Designing an antibody against a GemA/Gp16 family phage protein

The starting design is an antibody Fv, a VH and VL pair, modeled against a GemA/Gp16 family phage protein from Edwardsiella tarda. All structures and binding effects here are computed, and none has been tested experimentally.

Target: MRSNAIKLIHVARRTLGLDDETYRAMLATVIPGKSSCRDMSLQELKKVINALEDKGFIVKAAKRPRRMTS

Starting design: VH: QVQLVQSGAEVKKPGASVKVSCKVSGYSITKLITHWVRQAPGKGLEWMGGFNGGNGDVIYAQKFQGRVTMTEDTSTDTAYMELSSLRSEDTAVYYCATSKIRLFNHGAMDPWGRGTLVTVSS VL: QSALTQPPSASGSPGQSVTISCTGTSSEIGEDSDVSWYQQHPGKAPKLMIYEDDSRASGVPDRFSGSKSGNTASLTVSGLQAEDEADYYCSSSTDGTFRVVFGTGTKVTVL

The predicted pose of the binder on its target:
């Protein structure tokens, strides 16, 4: 669980193109006092992933077909 | 600011159906999970089900399986909940509430509609 | 669907703290679930106070704090004020689904 969360965060960082300074600043903003995933609990890692999703990281492509009947 | 506007109060007889609407404004319903939660007078909150606007997935609470249908019209950003075979114990305020589509934390609901009172009486 | 267990009531004097428990099975509350807390004043819709176990929703004061340990989540309201008198509900959602379970509710009275 924890290692998979860390891998996902690294995928998101690369996908969003965050350089090291921006990435560390984002981590410290989301989890005050921490700038490394190593120092984070699973719960804190989930919060980081949510924040990365808010910045546009997409874990899975989800699309609803346009649908209508009148 | 996301706002949820629900349809007005309804009075129904036992055996009838009711369809409550919830119009989402300020955000696309296709980026939300829309939940339906009811509260009988003097009682607690009861989750009825939810609809993932992004992919069309729906989950119903077991208690309502077979009696509830949740749908969405993306052209009007409106969610619907229809409850059939109504009984007096279905008298409640029915809320819609939304959460963002995420990997985690799908159940944190903000905002909520104001609620729709459905009264079932003979 | 079962409800998460909450005490039916809790009370404290202004300035004191109250803690509300929320207990479920291991499938309802654990490492793979997220707990939220809602405040509901009479005649009003619920308001999200805490999400992701311990994150405060926008505009929620610091005196509201959440925690989760084992199969129990807790909401602590410190520095009690008159406006904190309300019903409080927990909810849980397990990772990989958007199914939600609510707690039984707790009426908080400020004495």
């Amino acid at each position: 669980m924890r290692s998979n969360a860390i891998k996902l965060i690294h995928v998101a960082r690369r996908t969003l193109g965050l350089d090291d300074e921006t990435y560390r600043a984002m981590l410290a903003t989301v989890i005050p006092g921490k700038s490394s995933c190593r120092d984070m609990s699973l719960q804190e890692l989930k919060k980081v992933i949510n924040a990365l999703e808010d910045k546009g990281f997409i874990v899975k492509a989800a699309k609803r077909p346009r649908r209508m009947t009148s | 600011q996301v706002q949820l506007v629900q349809s007005g109060a309804e009075v129904k007889k036992p055996g009838a159906s009711v369809k409550v609407s919830c119009k989402v404004s300020g955000y696309s319903i296709t980026k939300l999970i829309t939940h339906w939660v009811r509260q009988a007078p003097g009682k607690g909150l009861e989750w009825m089900g939810g609809f993932n606007g992004g992919n069309g997935d729906v989950i119903y609470a077991q208690k309502f399986q077979g009696r509830v249908t949740m749908t969405e019209d993306t052209s009007t950003d409106t969610a619907y909940m229809e409850l059939s075979s109504l009984r007096s114990e279905d008298t409640a305020v029915y809320y819609c509430a939304t959460s963002k589509i995420r990997l985690f934390n799908h159940g944190a609901m903000d905002p909520w509609g104001r609620g729709t009172l459905v009264t079932v009486s003979s | 669907q079962s409800a998460l267990t909450q005490p039916p009531s809790a009370s404290g004097s202004p300035g004191q703290s109250v803690t509300i428990s929320c207990t479920g099975t291991s499938s309802e509350i654990g490492e793979d679930s997220d707990v939220s807390w809602y405040q509901q004043h009479p005649g009003k819709a619920p308001k999200l106070m805490i999400y992701e176990d311990d994150s405060r929703a926008s505009g929620v004061p610091d005196r509201f704090s959440g925690s989760k340990s084992g199969n129990t989540a807790s909401l602590t309201v410190s520095g009690l004020q008159a406006e904190d008198e309300a019903d409080y509900y927990c909810s849980s959602s397990t990772d990989g689904t958007f199914r939600v379970v609510f707690g039984t509710g707790t009426k908080v009275t400020v004495l």

Numbering is sequential along each chain, and antibody residues carry a VH or VL label. The Fv sits mainly on a helical stretch of the target. In CDR-H3, VH R102 forms a salt bridge with target D54, VH L103 packs against target V59, and VH F104 lies on target K46 and I49. In CDR-L2, VL E52 and VL D54 pair with target K47, while VL D95 in CDR-L3 pairs with target K46. Each variant is compared with the reference, the best design so far.

What happens with VH N55K, VH R102S, VH F104D and VL E52Q together?

Prediction: Binding is weaker. No reliable pose emerges. The substitutions remove charges that paired with target D54 and K47 and put a carboxylate where a ring lay on target I49, so several explanations are plausible.

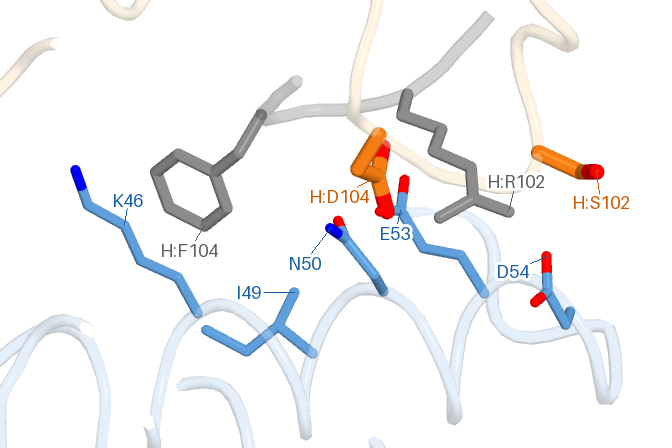
VH F104D and VH R102S are overlaid on the earlier pose near target K46, I49 and D54, with old side chains gray, new ones orange and target residues blue. The close-ups each come from a single predicted structure, whose polar contacts are dashed; the text goes by what most predictions agree on, which may be fewer bonds.

How do VH F104G and VL E52F fare?

Prediction: Affinity falls. Glycine leaves no side chain to cover target I49, and phenylalanine cannot form a salt bridge with target K47. The pose is too uncertain to say which matters more.

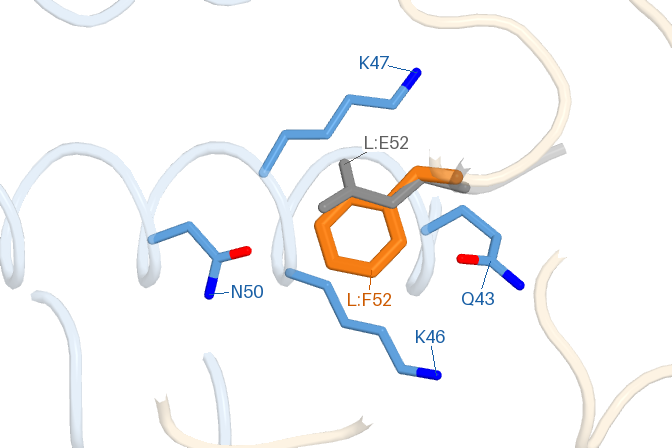
VL E52F is shown with target Q43, K46, K47 and N50.

What about VH L103D with VH F104P?

Prediction: The pair weakens binding, and the model cannot place the Fv with confidence. Aspartate may be repelled by target E53, while proline removes the aromatic ring and constrains the loop.

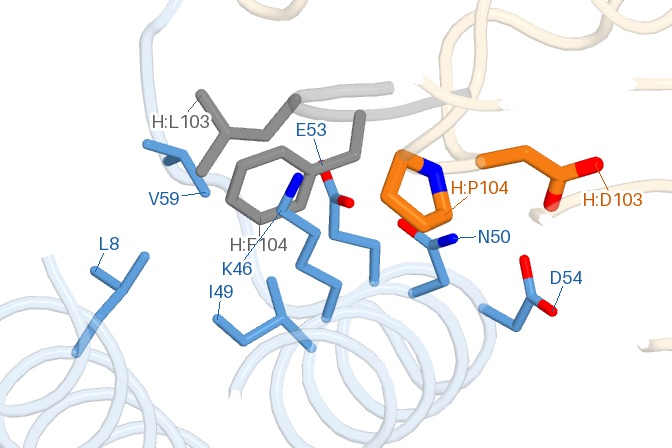
VH L103D and VH F104P are overlaid on the earlier pose near target I49, E53 and V59.

What follows from VH L103K and VL E52I?

Prediction: Affinity rises, making this the reference. VH K103 keeps the backbone hydrogen bond to target E53 and packs on target L8 as well as V59. VL I52 gives up the salt bridge to target K47 but lies against target K46, K47 and N50. Both may exploit the fact that lysine has a long hydrocarbon stem. The pose shifts, and VL D34 gains a salt bridge to target K46.

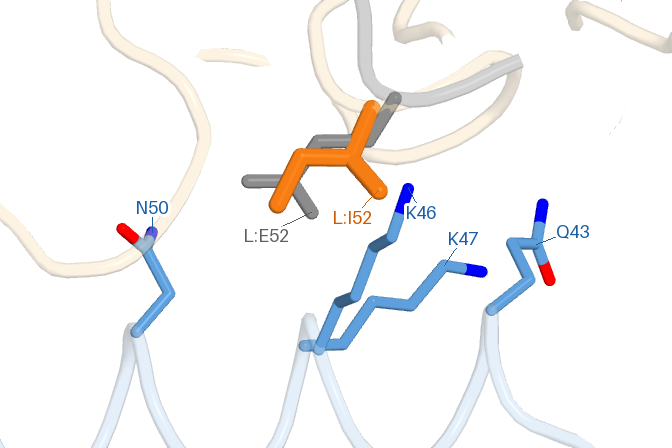
VL E52I is shown with target K46, K47 and N50.

How does binding respond to VL S33D and VL I52W?

Prediction: It is far weaker, with no dependable pose. Tryptophan may be too bulky for isoleucine's place on the helix, though the new charge near target K46 could also contribute.

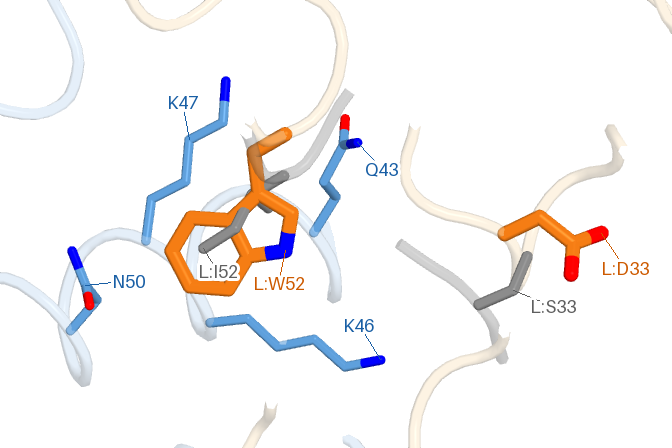
VL I52W and VL S33D are shown with target K46, K47 and N50.

What do VH V58T and VH F104Y do?

Prediction: They strengthen binding, and both carry forward. Tyrosine covers target K46 and I49 as phenylalanine did, and position VH 58 in CDR-H2 makes no lasting contact either way. The pose moves, but the contacts do not explain the gain.

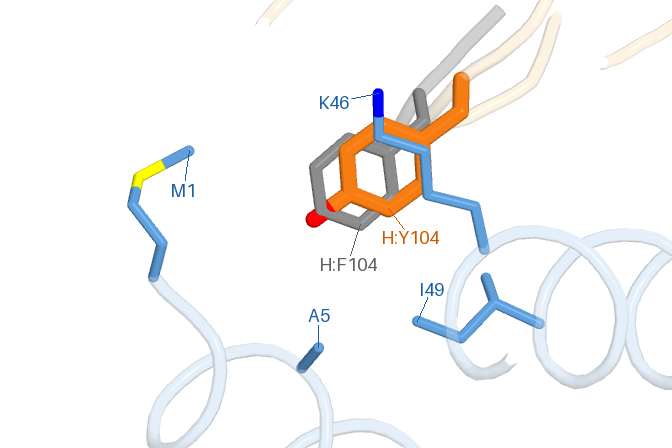
VH F104Y is shown with target M1, A5, K46 and I49.

What if VH I101P accompanies VH K103L?

Prediction: Affinity falls. Leucine keeps the backbone hydrogen bond to target E53 but loses the packing on target L8 and V59, suggesting that lysine's reach helps. The proline makes no stable contact, yet could reshape CDR-H3.

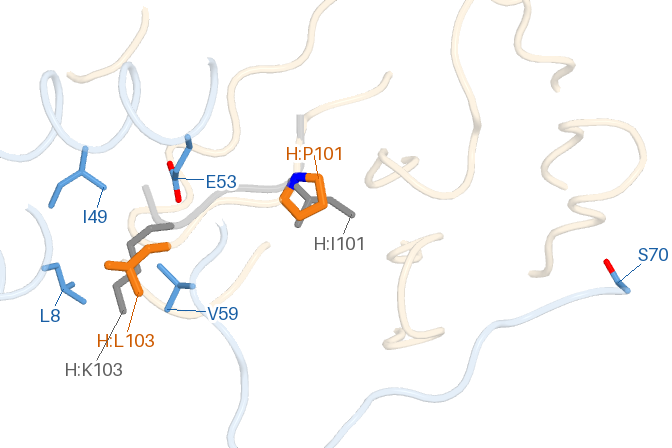
VH K103L and VH I101P are shown with target L8, E53 and V59.

What comes of VH N55L, VL D34E, VL D54L and VL S55T?

Prediction: Binding is about the same, so the reference stays. VH L55 packs on target R64, VL T55 packs on target K47, and VL E34 keeps the salt bridge to target K46. VL L54 rests on target Q43 but loses its polar bonds, and VL D95 releases target K46. Gains and losses may cancel.

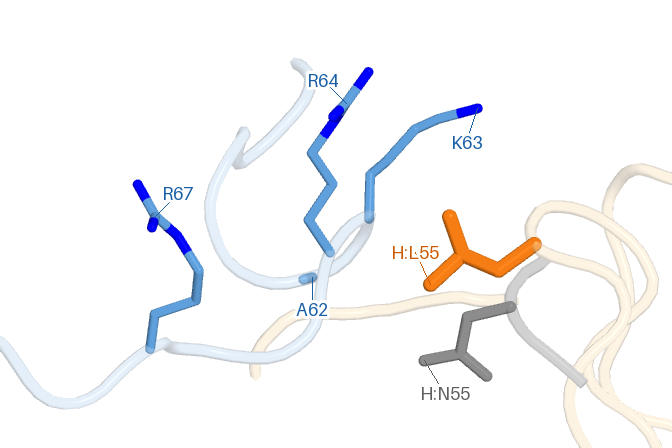
VH N55L is shown with target A62, K63, R64 and R67.

How do VL Y51F and VL I52S compare?

Prediction: They reduce affinity. Serine makes a backbone hydrogen bond with target Q43 but lacks isoleucine's packing on target K46, K47 and N50, a likely cost. The framework residue VL Y51 had only brushed target N50.

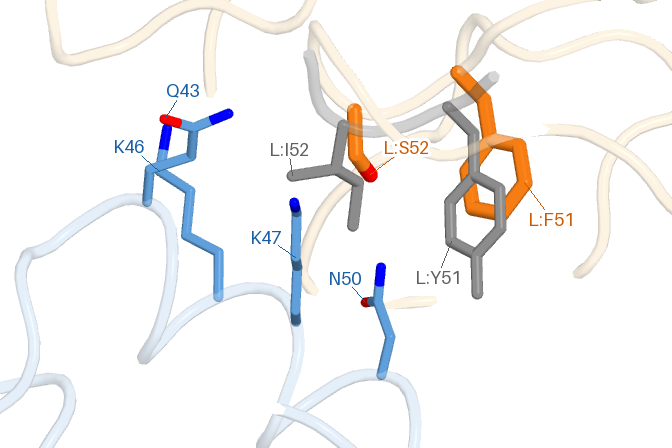
VL I52S and VL Y51F are shown with target Q43, K46, K47 and N50.

What results from VH K103L, VH Y104F, VL I52E and VL S55T?

Prediction: Binding is much weaker, and no convincing pose appears. The first three restore starting residues, so the loss fits the idea that their replacements help, without singling one out.

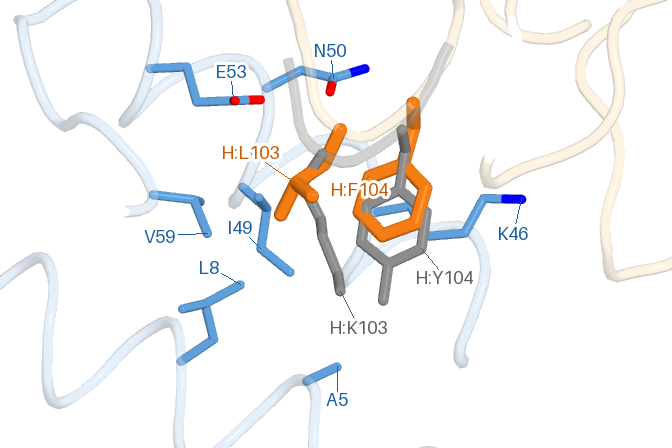
VH K103L and VH Y104F are shown with target L8, K46, I49 and V59.

What is the effect of VH G54P, VH K103Y, VL S33F and VL D53E?

Prediction: Affinity falls. VH Y103 retains lysine's contacts with target L8, E53 and V59, and VL E53 gains a hydrogen bond to target Q43. The proline and phenylalanine make no steady contact, and VL D95 loses its salt bridge to target K46. Packing at VH 103 apparently does not guarantee a good result.

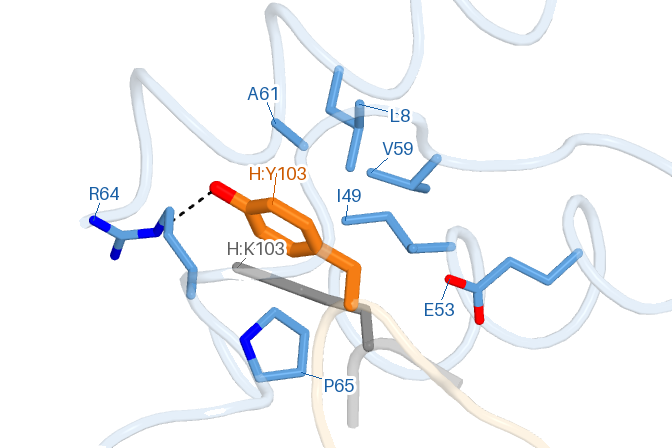
VH K103Y is shown with target L8, E53 and V59.

Where do VH G54A, VH Y104H, VL D53E and VL D54S lead?

Prediction: Binding weakens sharply, leaving the pose unresolved. Histidine offers target I49 a smaller, more polar ring, and serine cannot replace the salt bridge to target K47. Either might contribute.

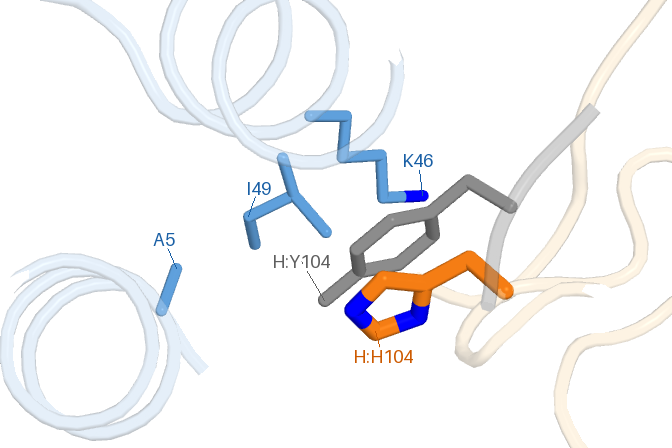
VH Y104H is shown with target A5, K46 and I49.

What about VH N105H with VL Y51F?

Prediction: Binding is weaker. Both original residues only graze target N50. As the pose shifts, VH K100 and VH H106 gain polar contacts, while VL D54 loses its hydrogen bond to target Q43. These exchanges give no clear cause.

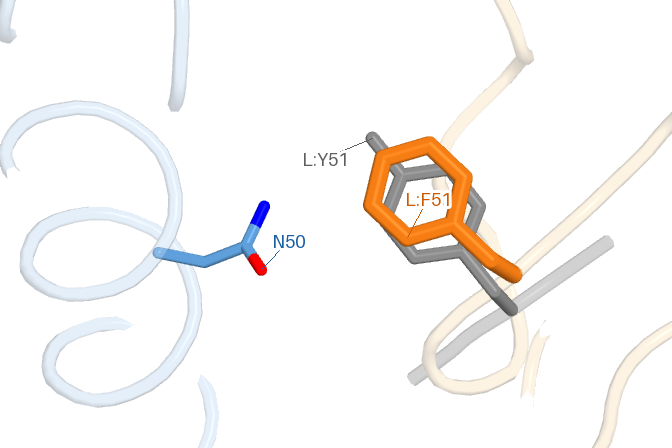
VL Y51F is shown with target N50.

How does the set VH G54R, VH R102K, VL S33D and VL I52V perform?

Prediction: Affinity drops steeply, with no trustworthy pose. Valine may cover less of the target helix than isoleucine, and lysine has fewer hydrogen-bond donors than arginine for target N50 and D54. Neither can be separated from the added charges.

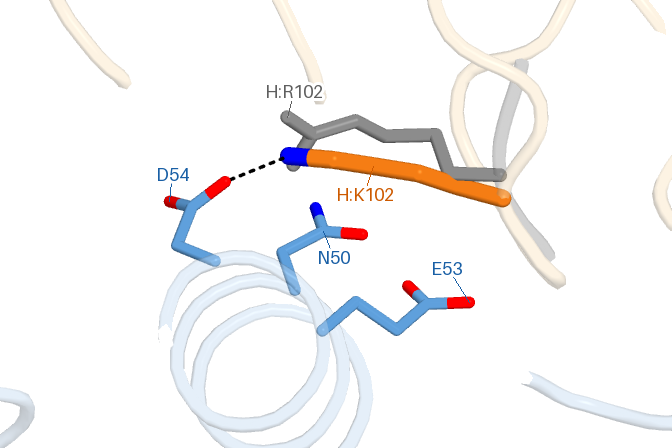
VH R102K is shown with target N50, E53 and D54.

What does VL D34T do alone?

Prediction: It enhances affinity and joins the reference. Threonine gives up the salt bridge and hardly reaches target K46. In the shifted pose, however, VL E31 and VL S33 make backbone hydrogen bonds with that lysine, and VH N105 bonds to target N50. A neutral residue here may let the neighboring loops settle better.

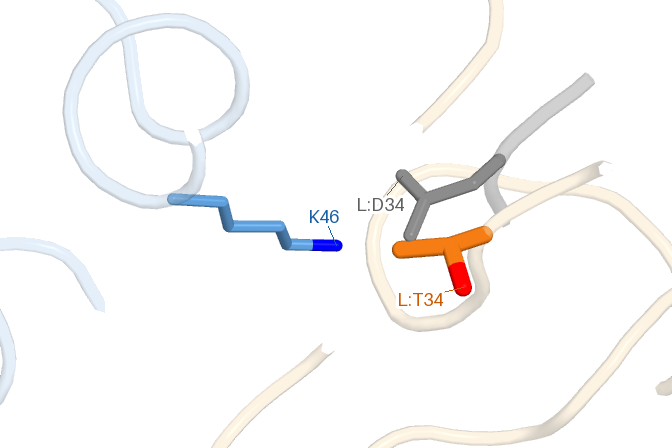
VL D34T is shown with target K46.

What happens with VH L32I, VH N55R, VH R102K and VH D110R?

Prediction: Binding is stronger, and all four carry forward. Only VH K102 contacts the target steadily, keeping a hydrogen bond to target N50 and the salt bridge to target D54, though losing arginine's bridge to target E53. VH N105 now also packs on target N50. The source of the gain is unclear, but lysine is evidently tolerated at VH 102.

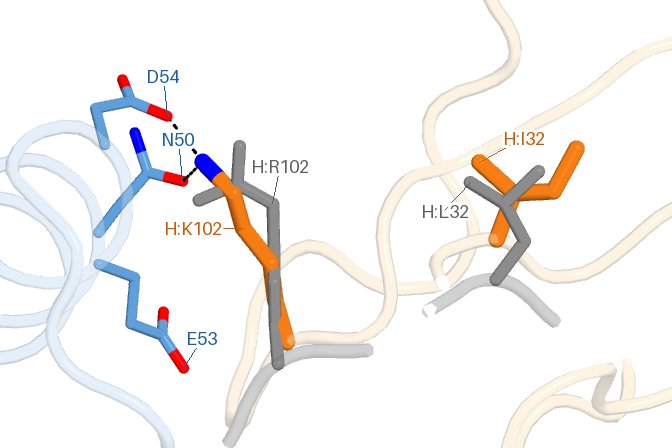
VH R102K and VH L32I are shown with target N50, E53 and D54.

How do VH K102R, VH K103L, VH Y104F and VL I52E fare?

Prediction: Affinity falls a long way. All four restore starting residues. VL E52 regains the salt bridge to target K47 but stops packing on target K46 and N50, VH L103 loses target L8, and VH N105 leaves target N50. The restored charge pair seems not to repay the lost packing.

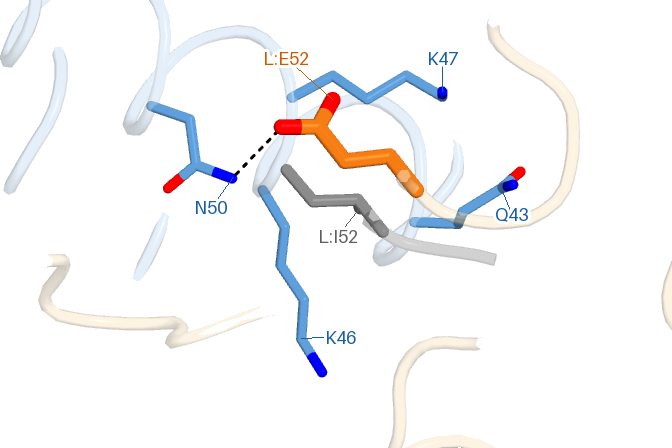
VL I52E is shown with target Q43, K46, K47 and N50.

The best design is therefore the variant that added VH L32I, VH N55R, VH R102K and VH D110R. It also carries VH V58T, VH L103K, VH F104Y, VL D34T and VL E52I. Its predicted binding is far stronger than the starting design's, although the modeled interface is only moderately confident.

Final design: VH: QVQLVQSGAEVKKPGASVKVSCKVSGYSITKIITHWVRQAPGKGLEWMGGFNGGRGDTIYAQKFQGRVTMTEDTSTDTAYMELSSLRSEDTAVYYCATSKIKKYNHGAMRPWGRGTLVTVSS VL: QSALTQPPSASGSPGQSVTISCTGTSSEIGEDSTVSWYQQHPGKAPKLMIYIDDSRASGVPDRFSGSKSGNTASLTVSGLQAEDEADYYCSSSTDGTFRVVFGTGTKVTVL

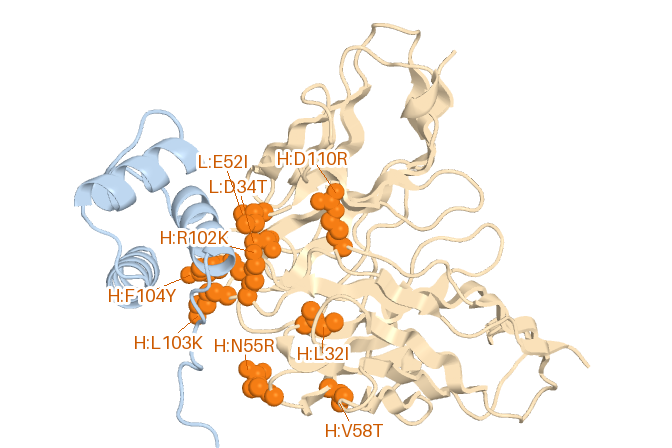
The final complex shows the target in pale blue and the Fv in pale orange, with side chains that differ from the start as orange spheres.

Against this target, the predictions favor a positive side chain at VH 102 facing target D54, lysine at VH 103 reaching target L8 and V59, and tyrosine at VH 104 over target K46 and I49. VH N105 adds a hydrogen bond to target N50. They favor isoleucine at VL 52 against target K46, K47 and N50, and neutral threonine at VL 34, with VL E31 and VL S33 making backbone hydrogen bonds to target K46. VL D54 and VL D95 supply charge partners for target K47 and K46.

The predictions disfavor variants with small or acidic residues at VH 104, or with charged, aromatic or smaller replacements for VL I52, though those substitutions always came with others. They also caution against pairing every target lysine with an acid, since two of the gains in modeled affinity came with the loss of such a salt bridge.